# Reading a minibinder interface through its substitutions

The target is phosphatidate cytidylyltransferase from Rhodobacterales: MLALIAGRGRLPRAVAEAQPEPPLVCALDGHRPEGLTPDLTFRIERLGGLMETLRRRGISRICLCGGVDRPTIRPSAFDWRTLLLVPRIRRALTRGDDGALRSIIALFEERGFTVIAAHEAAPDLLPPAGAPTTVQPDARAEARLGDGVIAEMGRADLGQACVILGGGVIAREDDSGTDAMLRGLGPDARGGVLYKAPKPDQDRRADLPTIGPETASGAIRAGLRGIVIEAGGVIVLDRAEVIRRLDQAGLWLWVRKRTSE

The starting design is a 78-residue minibinder: SVDMDELWDDILDSFSDEEKEKNIDANGDIINELLRDYLKKFYESEEEIEEIQEEFAEYLVDFFGHDIPKLLKKLMGN

Predicted complex (target, then binder):
């Protein structure tokens, strides 16, 4: 049985539906995984208690996925098991250049858990390479520019998406995310291309970039002509609905192999 | 002022592995009592002890309300 540590949005349900048996759904307090009823809810102050609960239930496999908001912390809610983790996490945060993601994964692994990425638990979330929309992509130059932009953004830890028009970058994702970037585009973005890909050296057990139906709608509203994503590196939620929306508006999706020139 | 990282390290070092296991199911109220018992070894003023307890609570709020959620956001596919 898999434990699914779930944040907000549609990704947790997609993972849950891909499992051979229903997972134990553990929702972070104040976070609603769309279309799932949590089996339990936990607070971040009791993360250590959650790990012990999972251990006592004989769970060895964990998948963490979904959006995370800034929680309200109640100092009286801390448990001892969670406070014992503090020095371990603090040391990782202060020492590691690579650090912090691997520290959370290592905490689970040290306690006998195997951490499974969402795309490992649900392989169909990664679409095959190709151009599944009716309109075919015409953006080789934009894609090459996007490769360089994402590599630079990844080194600066800025984000995983940009919008390209002609030979120029007209928007870059920040901490507000891809949908906010798309909402901020003006009329001079018309005909642009959304490019989304993981940074070159990204640990694939960590977060892969994701698009879904809202991404498609945002691109349509902004007047973009298409979306480029890296094959094997970008999760597509509700792929059929994404393609349907793009087709209805005359946009394309290109699932591109990163090895091209 | 008191370095909260050092304070917590010192508190944890003051417990044997056996004592840590005894307290493993402790909650926030019990943890505050353990913190107070430790601080009484070094501070006589109730006002100073309460001030340090408040600083420790603020330290935890920042760590768990900012640093850890930022990491989880990157791990969980935000």
């Amino acid at each position: 049985m898999l434990a699914l540590i779930a944040g907000r949005g549609r990704l947790p349900r997609a993972v849950a539906e891909a499992q051979p048996e229903p997972p134990l759904v553990c929702a972070l307090d104040g976070h609603r995984p769309e279309g799932l009823t949590p089996d339990l809810t936990f607070r971040i102050e009791r993360l250590g208690g959650l790990m012990e609960t999972l251990r006592r239930r004989g769970i060895s496999r964990i998948c963490l996925c979904g959006g995370v908001d800034r929680p309200t912390i109640r100092p009286s809610a801390f448990d001892w098991r969670t406070l014992l983790l503090v020095p371990r996490i603090r040391r990782a945060l202060t020492r590691g250049d690579d650090g912090a993601l691997r520290s959370i994964i290592a905490l689970f692994e040290e306690r006998g858990f195997t951490v499974i990425a969402a795309h490992e638990a649900a392989p169909d979330l990664l679409p095959p390479a190709g151009a599944p929309t009716t309109v075919q992509p015409d953006a080789r130059a934009e894609a090459r520019l996007g490769d360089g932009v994402i590599a630079e953004m990844g080194r600066a830890d800025l984000g995983q998406a940009c919008v390209i028009l002609g030979g120029g970058v007209i928007a870059r994702e920040d901490d507000s995310g891809t949908d906010a970037m798309l909402r901020g585009l003006g009329p001079d973005a018309r005909g642009g291309v959304l490019y989304k890909a993981p940074k070159p050296d990204q640990d694939r057990r960590a977060d892969l970039p994701t698009i879904g139906p809202e991404t498609a709608s945002g691109a349509i509203r902004a007047g973009l002509r298409g979306i480029v994503i890296e094959a094997g590196g970008v999760i597509v939620l509700d792929r059929a609905e994404v393609i349907r929306r793009l087709d209805q508006a005359g946009l394309w999706l290109w699932v591109r192999k990163r090895t091209s020139e | 002022s008191v370095d909260m990282d050092e304070l917590w390290d010192d508190i944890l070092d003051s417990f044997s592995d056996e004592e840590k296991e005894k307290n493993i199911d402790a909650n926030g109220d019990i943890i505050n009592e353990l913190l107070r018992d430790y601080l009484k070894k070094f501070y006589e003023s109730e006002e100073e002890i309460e001030e340090i307890q408040e600083e420790f609570a603020e330290y935890l709020v920042d760590f768990f309300g900012h640093d850890i959620p930022k990491l989880l956001k990157k791990l969980m596919g935000n």

The binder's first three helices and their loops gather around target W80, with acidic side chains reaching target R81 and R90. Its fourth helix follows a hydrophobic surface from target F78 past I89 and I104, ending near the strand that holds target L64.

All structures here are computed, as is every verdict on whether binding gains, loses or holds steady; nothing is measured. Each mutant is compared with its parent, the best design so far, and replaces it only by improving on it.

## D9L

Binder D9, in the first helix, forms a salt bridge with target R90. What happens when leucine takes its place?

The modelled interface holds steady, and the parent stays. L9 gives up the bridge and rests against target P87, so a nonpolar contact may offset the lost charge pair.

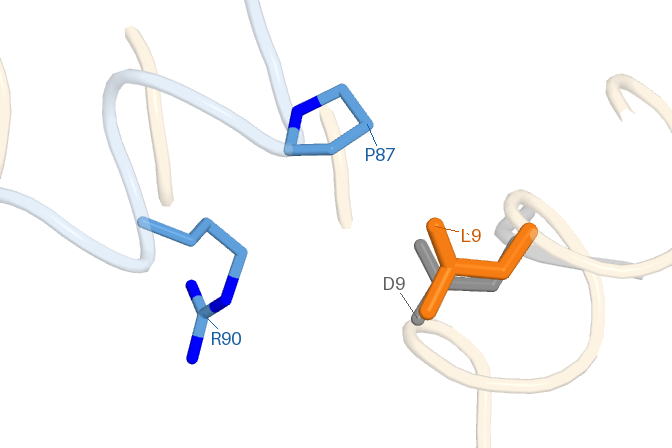
D9L beside target P87 and R90, with the old side chain gray, the new one orange and target residues blue. Throughout, dashed lines are the polar contacts of just the one model drawn; only those that persist from model to model count as bonds in the text.

## F63A and L71K

In the fourth helix, binder F63 lies against target V86, I89, R90 and L93, while binder L71 meets target L93, A100 and I104. How do alanine and lysine fare here?

The modelled interface deteriorates sharply, and both are dropped. A63 reaches only target R90. K71 gains a salt bridge to target D97 but leaves I104. Lost hydrophobic packing is the likely cost, though its division between the substitutions is unknown.

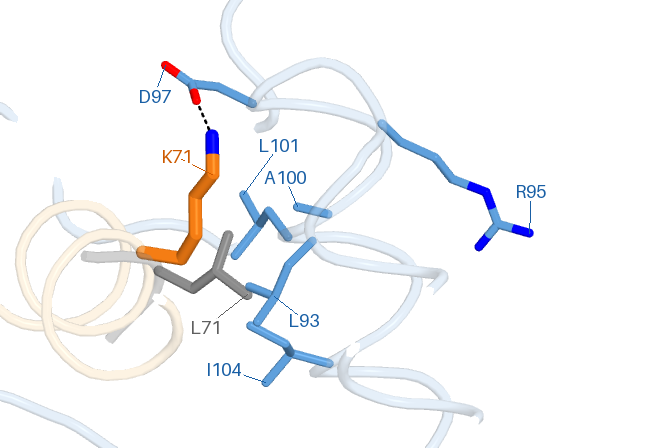
L71K among target L93, D97, A100 and I104.

## D9Y and N23L

Tyrosine replaces binder D9, the partner of target R90, and leucine replaces binder N23, which touches target W80 from the second helix. What does this pair do?

It makes the modelled interface deteriorate, so the parent stands. Y9 trades the salt bridge for contact with target P87 and a hydrogen bond to R91, while L23 stays against target W80. The bulky tyrosine may disturb its neighbours, but this mutant cannot separate the two effects.

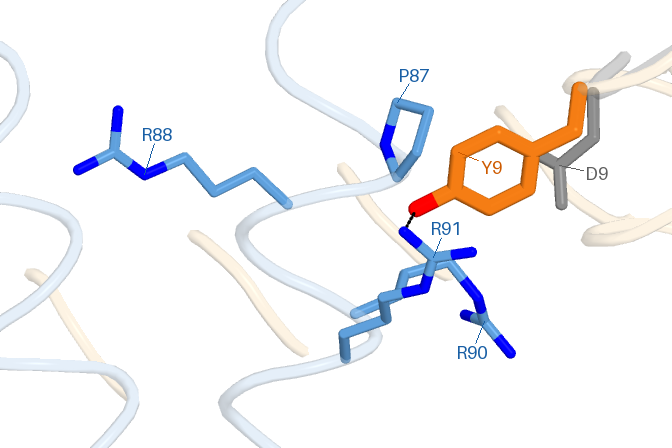
D9Y with target P87, R90 and R91.

## D5N

Binder D5, in the first helix, both leans on target R90 and pairs with its charge. How does asparagine, similar in shape but neutral, compare?

The modelled interface is essentially unchanged, and D5 is retained. N5 still touches target R90 without the salt bridge, suggesting that this charge pair contributes little.

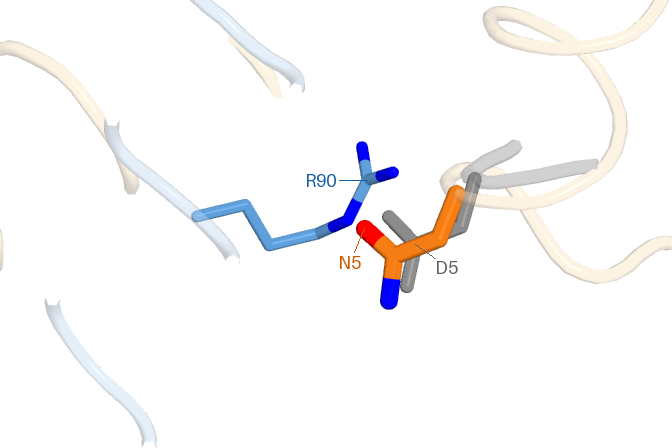
D5N next to target R90.

## V61F and G65M

Along the fourth helix, binder V61 contacts target I73 and P75, and the backbone of binder G65 hydrogen-bonds to target R70. What follows from enlarging them to phenylalanine and methionine?

A large deterioration of the modelled interface rules the pair out. M65 keeps the hydrogen bond and lies against target R70 and I73, but F61 finds no stable partner. This face of the helix may lack room for the combined bulk.

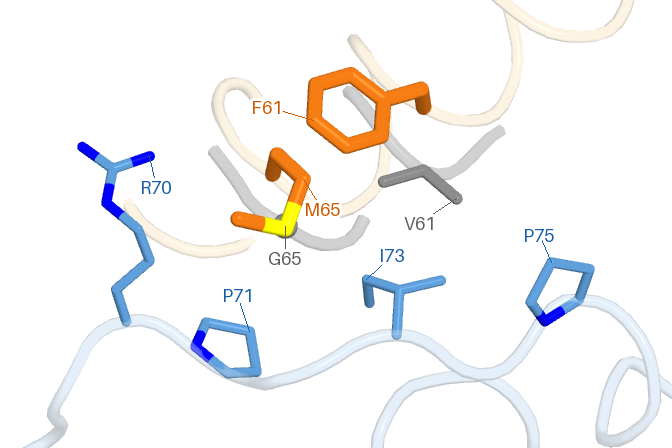
G65M and V61F near target R70, P71, I73 and P75.

## I24L and L60I

Binder I24 sits in a loop against target W80 and R81, and binder L60 meets target F78 and L83 from the fourth helix. Does exchanging each for its isomer matter?

It does: the modelled interface deteriorates, and neither is kept. L24 touches target R81 but no longer W80, while I60 keeps the same partners. Altered branching may worsen the fit at either position.

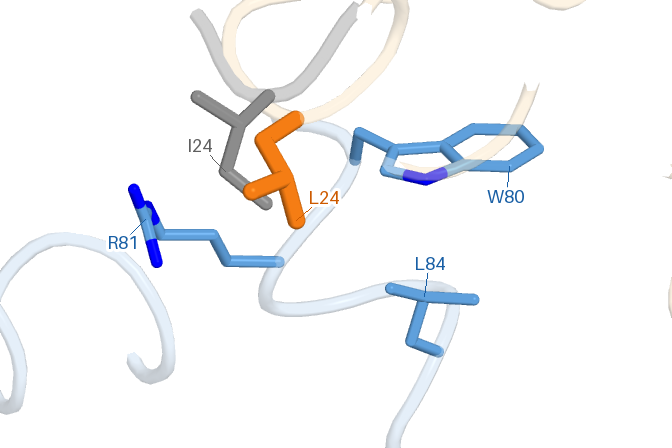
I24L with target W80, R81 and L84.

## I24G

Glycine at binder position 24 removes the isoleucine side chain that touches target W80 and R81. How does the design respond?

The modelled interface improves, and this mutant becomes the parent. The G24 backbone hydrogen-bonds to target R81. Nearby, binder E21 gains a salt bridge to that arginine, and binder K20 reaches target L84. Glycine permits backbone shapes that other residues resist, which probably lets the loop settle around the arginine.

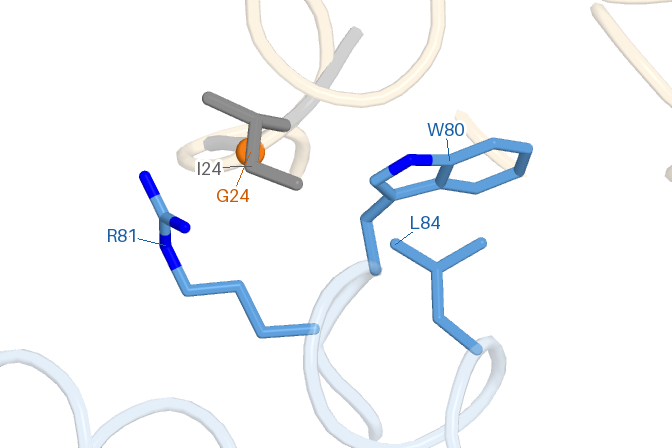
I24G with target W80, R81 and L84.

## I68F

Binder I68 points from the fourth helix toward target I44 and I89. What does the larger phenylalanine do here?

With it the modelled interface improves, so I68F joins I24G in the parent. The ring keeps the old partners and extends to target L47 and I104. It appears to fill hydrophobic space that isoleucine leaves open.

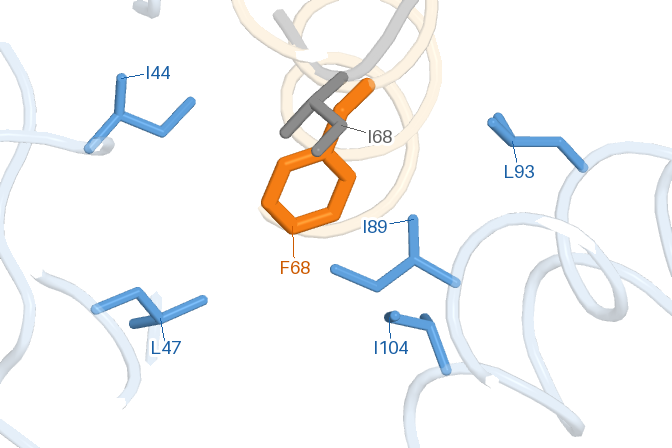
I68F among target I44, L47, I89 and I104.

## W8Y and L75N

Binder W8, in the first helix, touches target W80, L83, V86 and P87 and hydrogen-bonds to the L83 backbone. Binder L75, late in the fourth helix, nestles against target L64, L101 and I105. What happens with tyrosine and asparagine in their places?

The modelled interface deteriorates severely, and the pair is discarded. Y8 preserves the hydrogen bond and most of the packing, though it loses target W80. N75 leaves target L64 and I105, touching L101 and I104. A polar amide in such oily surroundings is a plausible cause, although it is not tested alone.

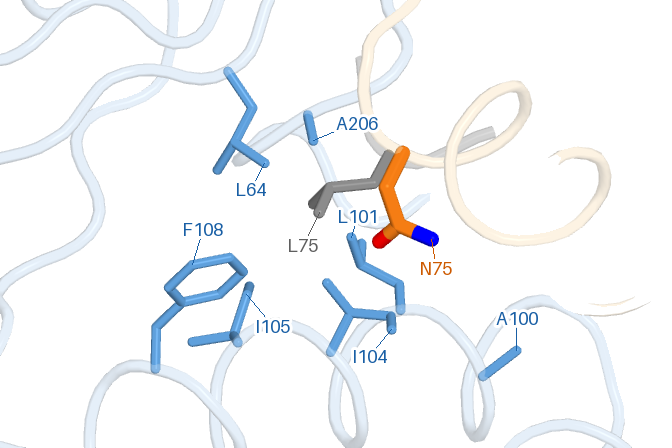
L75N among target L64, L101, I104 and I105.

## D9S

In the parent, binder D9 still pairs with target R90. How does a small, uncharged serine fare?

The modelled interface deteriorates, so aspartate stays. S9 only grazes target P87, and binder Y59 also loses its hydrogen bond to target R90. Since leucine is tolerated here in an earlier parent, the likely problem is giving up the salt bridge with too little packing in return.

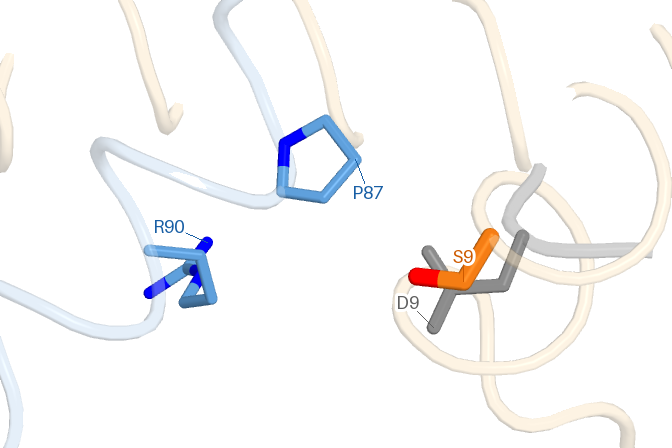
D9S beside target P87 and R90.

## W8L

Binder W8 spans target W80, L83, V86 and P87, with a hydrogen bond to the L83 backbone. What is the effect of shrinking it to leucine?

Little changes in the quality of the modelled interface, and the parent keeps W8. L8 touches only target V86, yet binder I31 and F64 gain contacts with target F78 and I44, respectively. Such adjustments may compensate, or the tryptophan may matter less than its reach suggests.

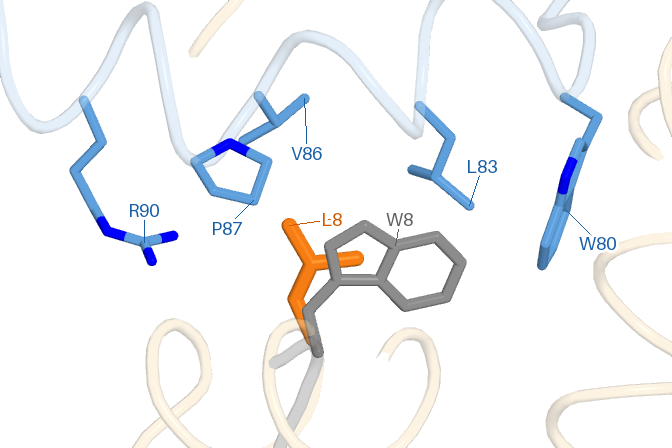
W8L with target W80, L83, V86 and P87.

## A26R and G77S

Binder A26 makes a backbone hydrogen bond with target W80, while binder G77, near the chain's end, just brushes target G66, G67 and D207. What do arginine and serine bring to these loop positions?

On balance the modelled interface stays level, and neither is carried forward. R26 keeps the backbone bond. S77 hydrogen-bonds to the backbones of target G66 and L208, but binder M76 loses its own bond to that glycine, so gains and losses may cancel.

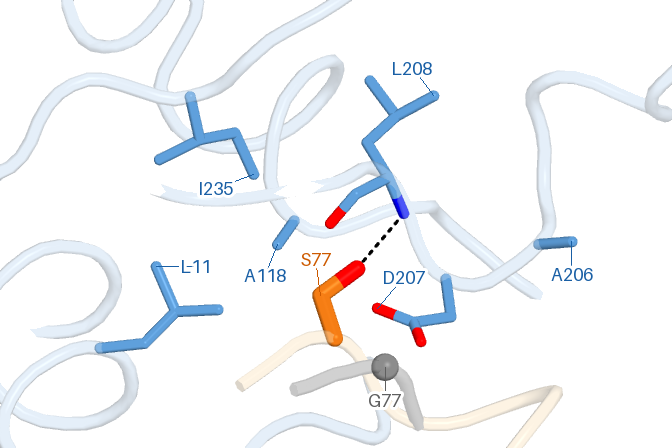
G77S near target A206, D207 and L208.

## N23L and F63M

Binder N23 touches target W80, and binder F63 lies across target V86, I89, R90 and L93. How do leucine and methionine perform together?

They improve the modelled interface, and both enter the parent. L23 offers target W80 a nonpolar surface. M63 keeps target V86, I89 and R90, while binder D67 takes up contact with target L93. A better match to the tryptophan or a more flexible fit at position 63 could be responsible. Neither is isolated, and N23L also appears in the poorer mutant with D9Y.

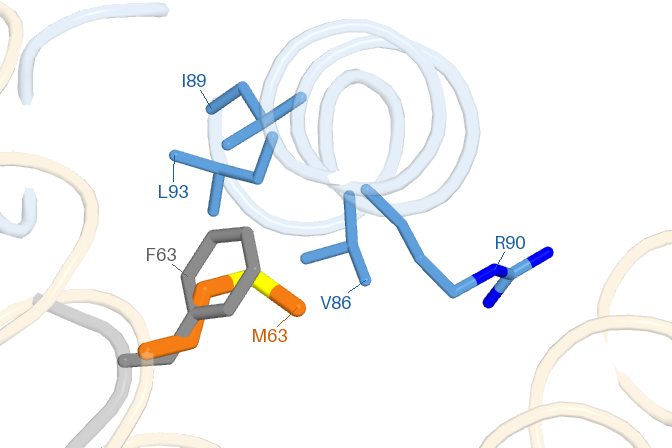
F63M with target V86, I89, R90 and L93.

## G28S

Binder G28, in the third helix, shares a backbone hydrogen bond with target F78. What does adding a serine side chain change?

The modelled interface neither improves nor deteriorates appreciably, so glycine remains. S28 instead touches target S76 and bonds to its backbone, apparently an even exchange.

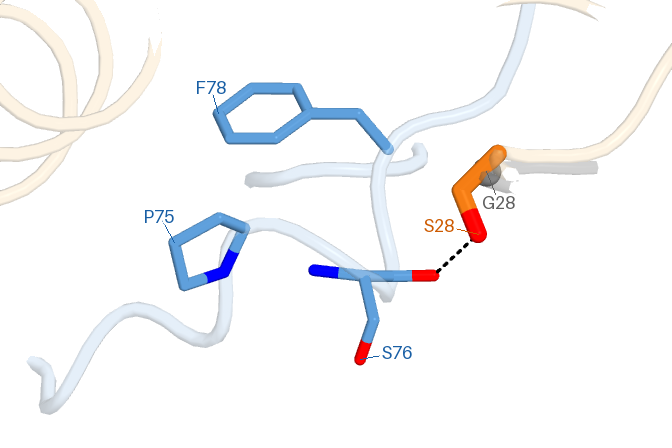
G28S near target P75, S76 and F78.

## L23I

Binder L23 rests on target W80. Does it matter if the branch point moves, as in isoleucine?

The modelled interface comes out about the same, and leucine is retained. I23 still meets target W80, which suggests that this contact accepts either hydrophobic shape.

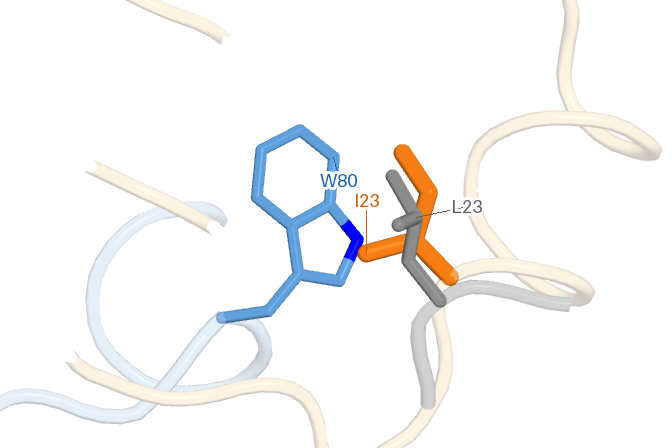
L23I beside target W80.

## G24A and D67E

The backbone of binder G24 bonds to target R81, and binder D67, in the fourth helix, touches target L93. What happens when each grows by a carbon, to alanine and glutamate?

Here the modelled interface deteriorates, and the parent is unchanged. E67 still meets target L93, but A24 loses the hydrogen bond and only skims target W80 and R81. Binder D25 also loses its salt bridges to target R56 and R81. This fits a loop that prefers glycine, though D67E may contribute.

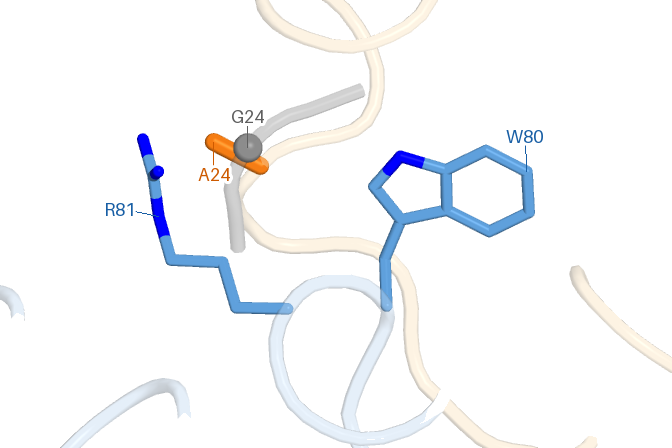
G24A beside target W80 and R81.

## Y59F and M76V

In the fourth helix, binder Y59 touches target V86. Binder M76 reaches target A6, L64, C65 and V68 and shares a backbone hydrogen bond with target G66. How do phenylalanine and valine compare?

The modelled interface deteriorates, and both are set aside. F59 keeps its contact, while V76 loses target A6 and the bond to G66. Valine's shorter reach and poorer fit to helices may explain this, but the missing tyrosine hydroxyl cannot be excluded.

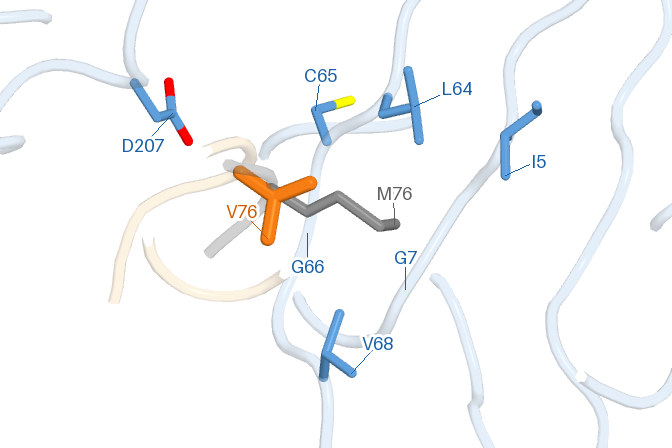
M76V among target L64, C65, G66 and V68.

## N23L, I24G, F63M and I68F together

The best design in the series carries these four substitutions: SVDMDELWDDILDSFSDEEKEKLGDANGDIINELLRDYLKKFYESEEEIEEIQEEFAEYLVDMFGHDFPKLLKKLMGN

Its modelled interface is greatly improved over the starting design's and is predicted with confidence.

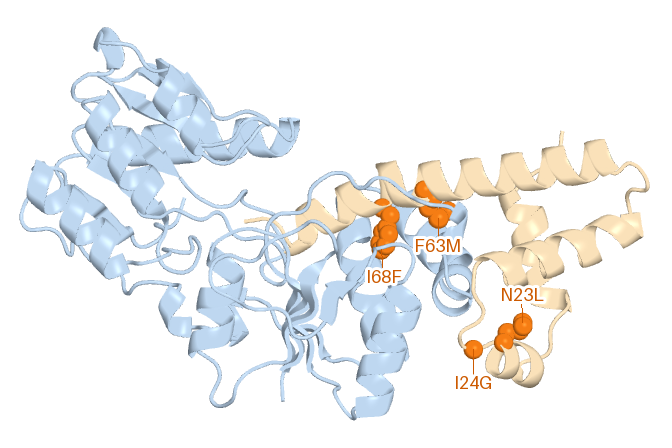
The whole final complex, with the target pale blue, the binder pale orange and side chains that differ from the start as orange spheres.

## What this target wants from a binder

The predictions favor a continuous hydrophobic face on the binder's fourth helix. The clearest preference is for an aromatic ring at position 68, reaching target L47 and I104. Around it sit binder L60, V61, M63, F64, L71, L75 and M76. Paired substitutions argue against stripping position 63 to alanine, putting charged or polar groups at 71 or 75, shortening 76, or enlarging 61 and 65 together, though none of these effects is isolated.

Around target W80 and R81, the models favor glycine at binder position 24, whose backbone joins binder E21 and D25 in holding the arginine. Leucine and isoleucine serve about equally at binder position 23, and positions 5, 8, 26, 28 and 77 each tolerate some change.

At binder position 9, the predictions accept either an aspartate that pairs with target R90 or a leucine that rests on target P87. A small polar residue that does neither well is best avoided.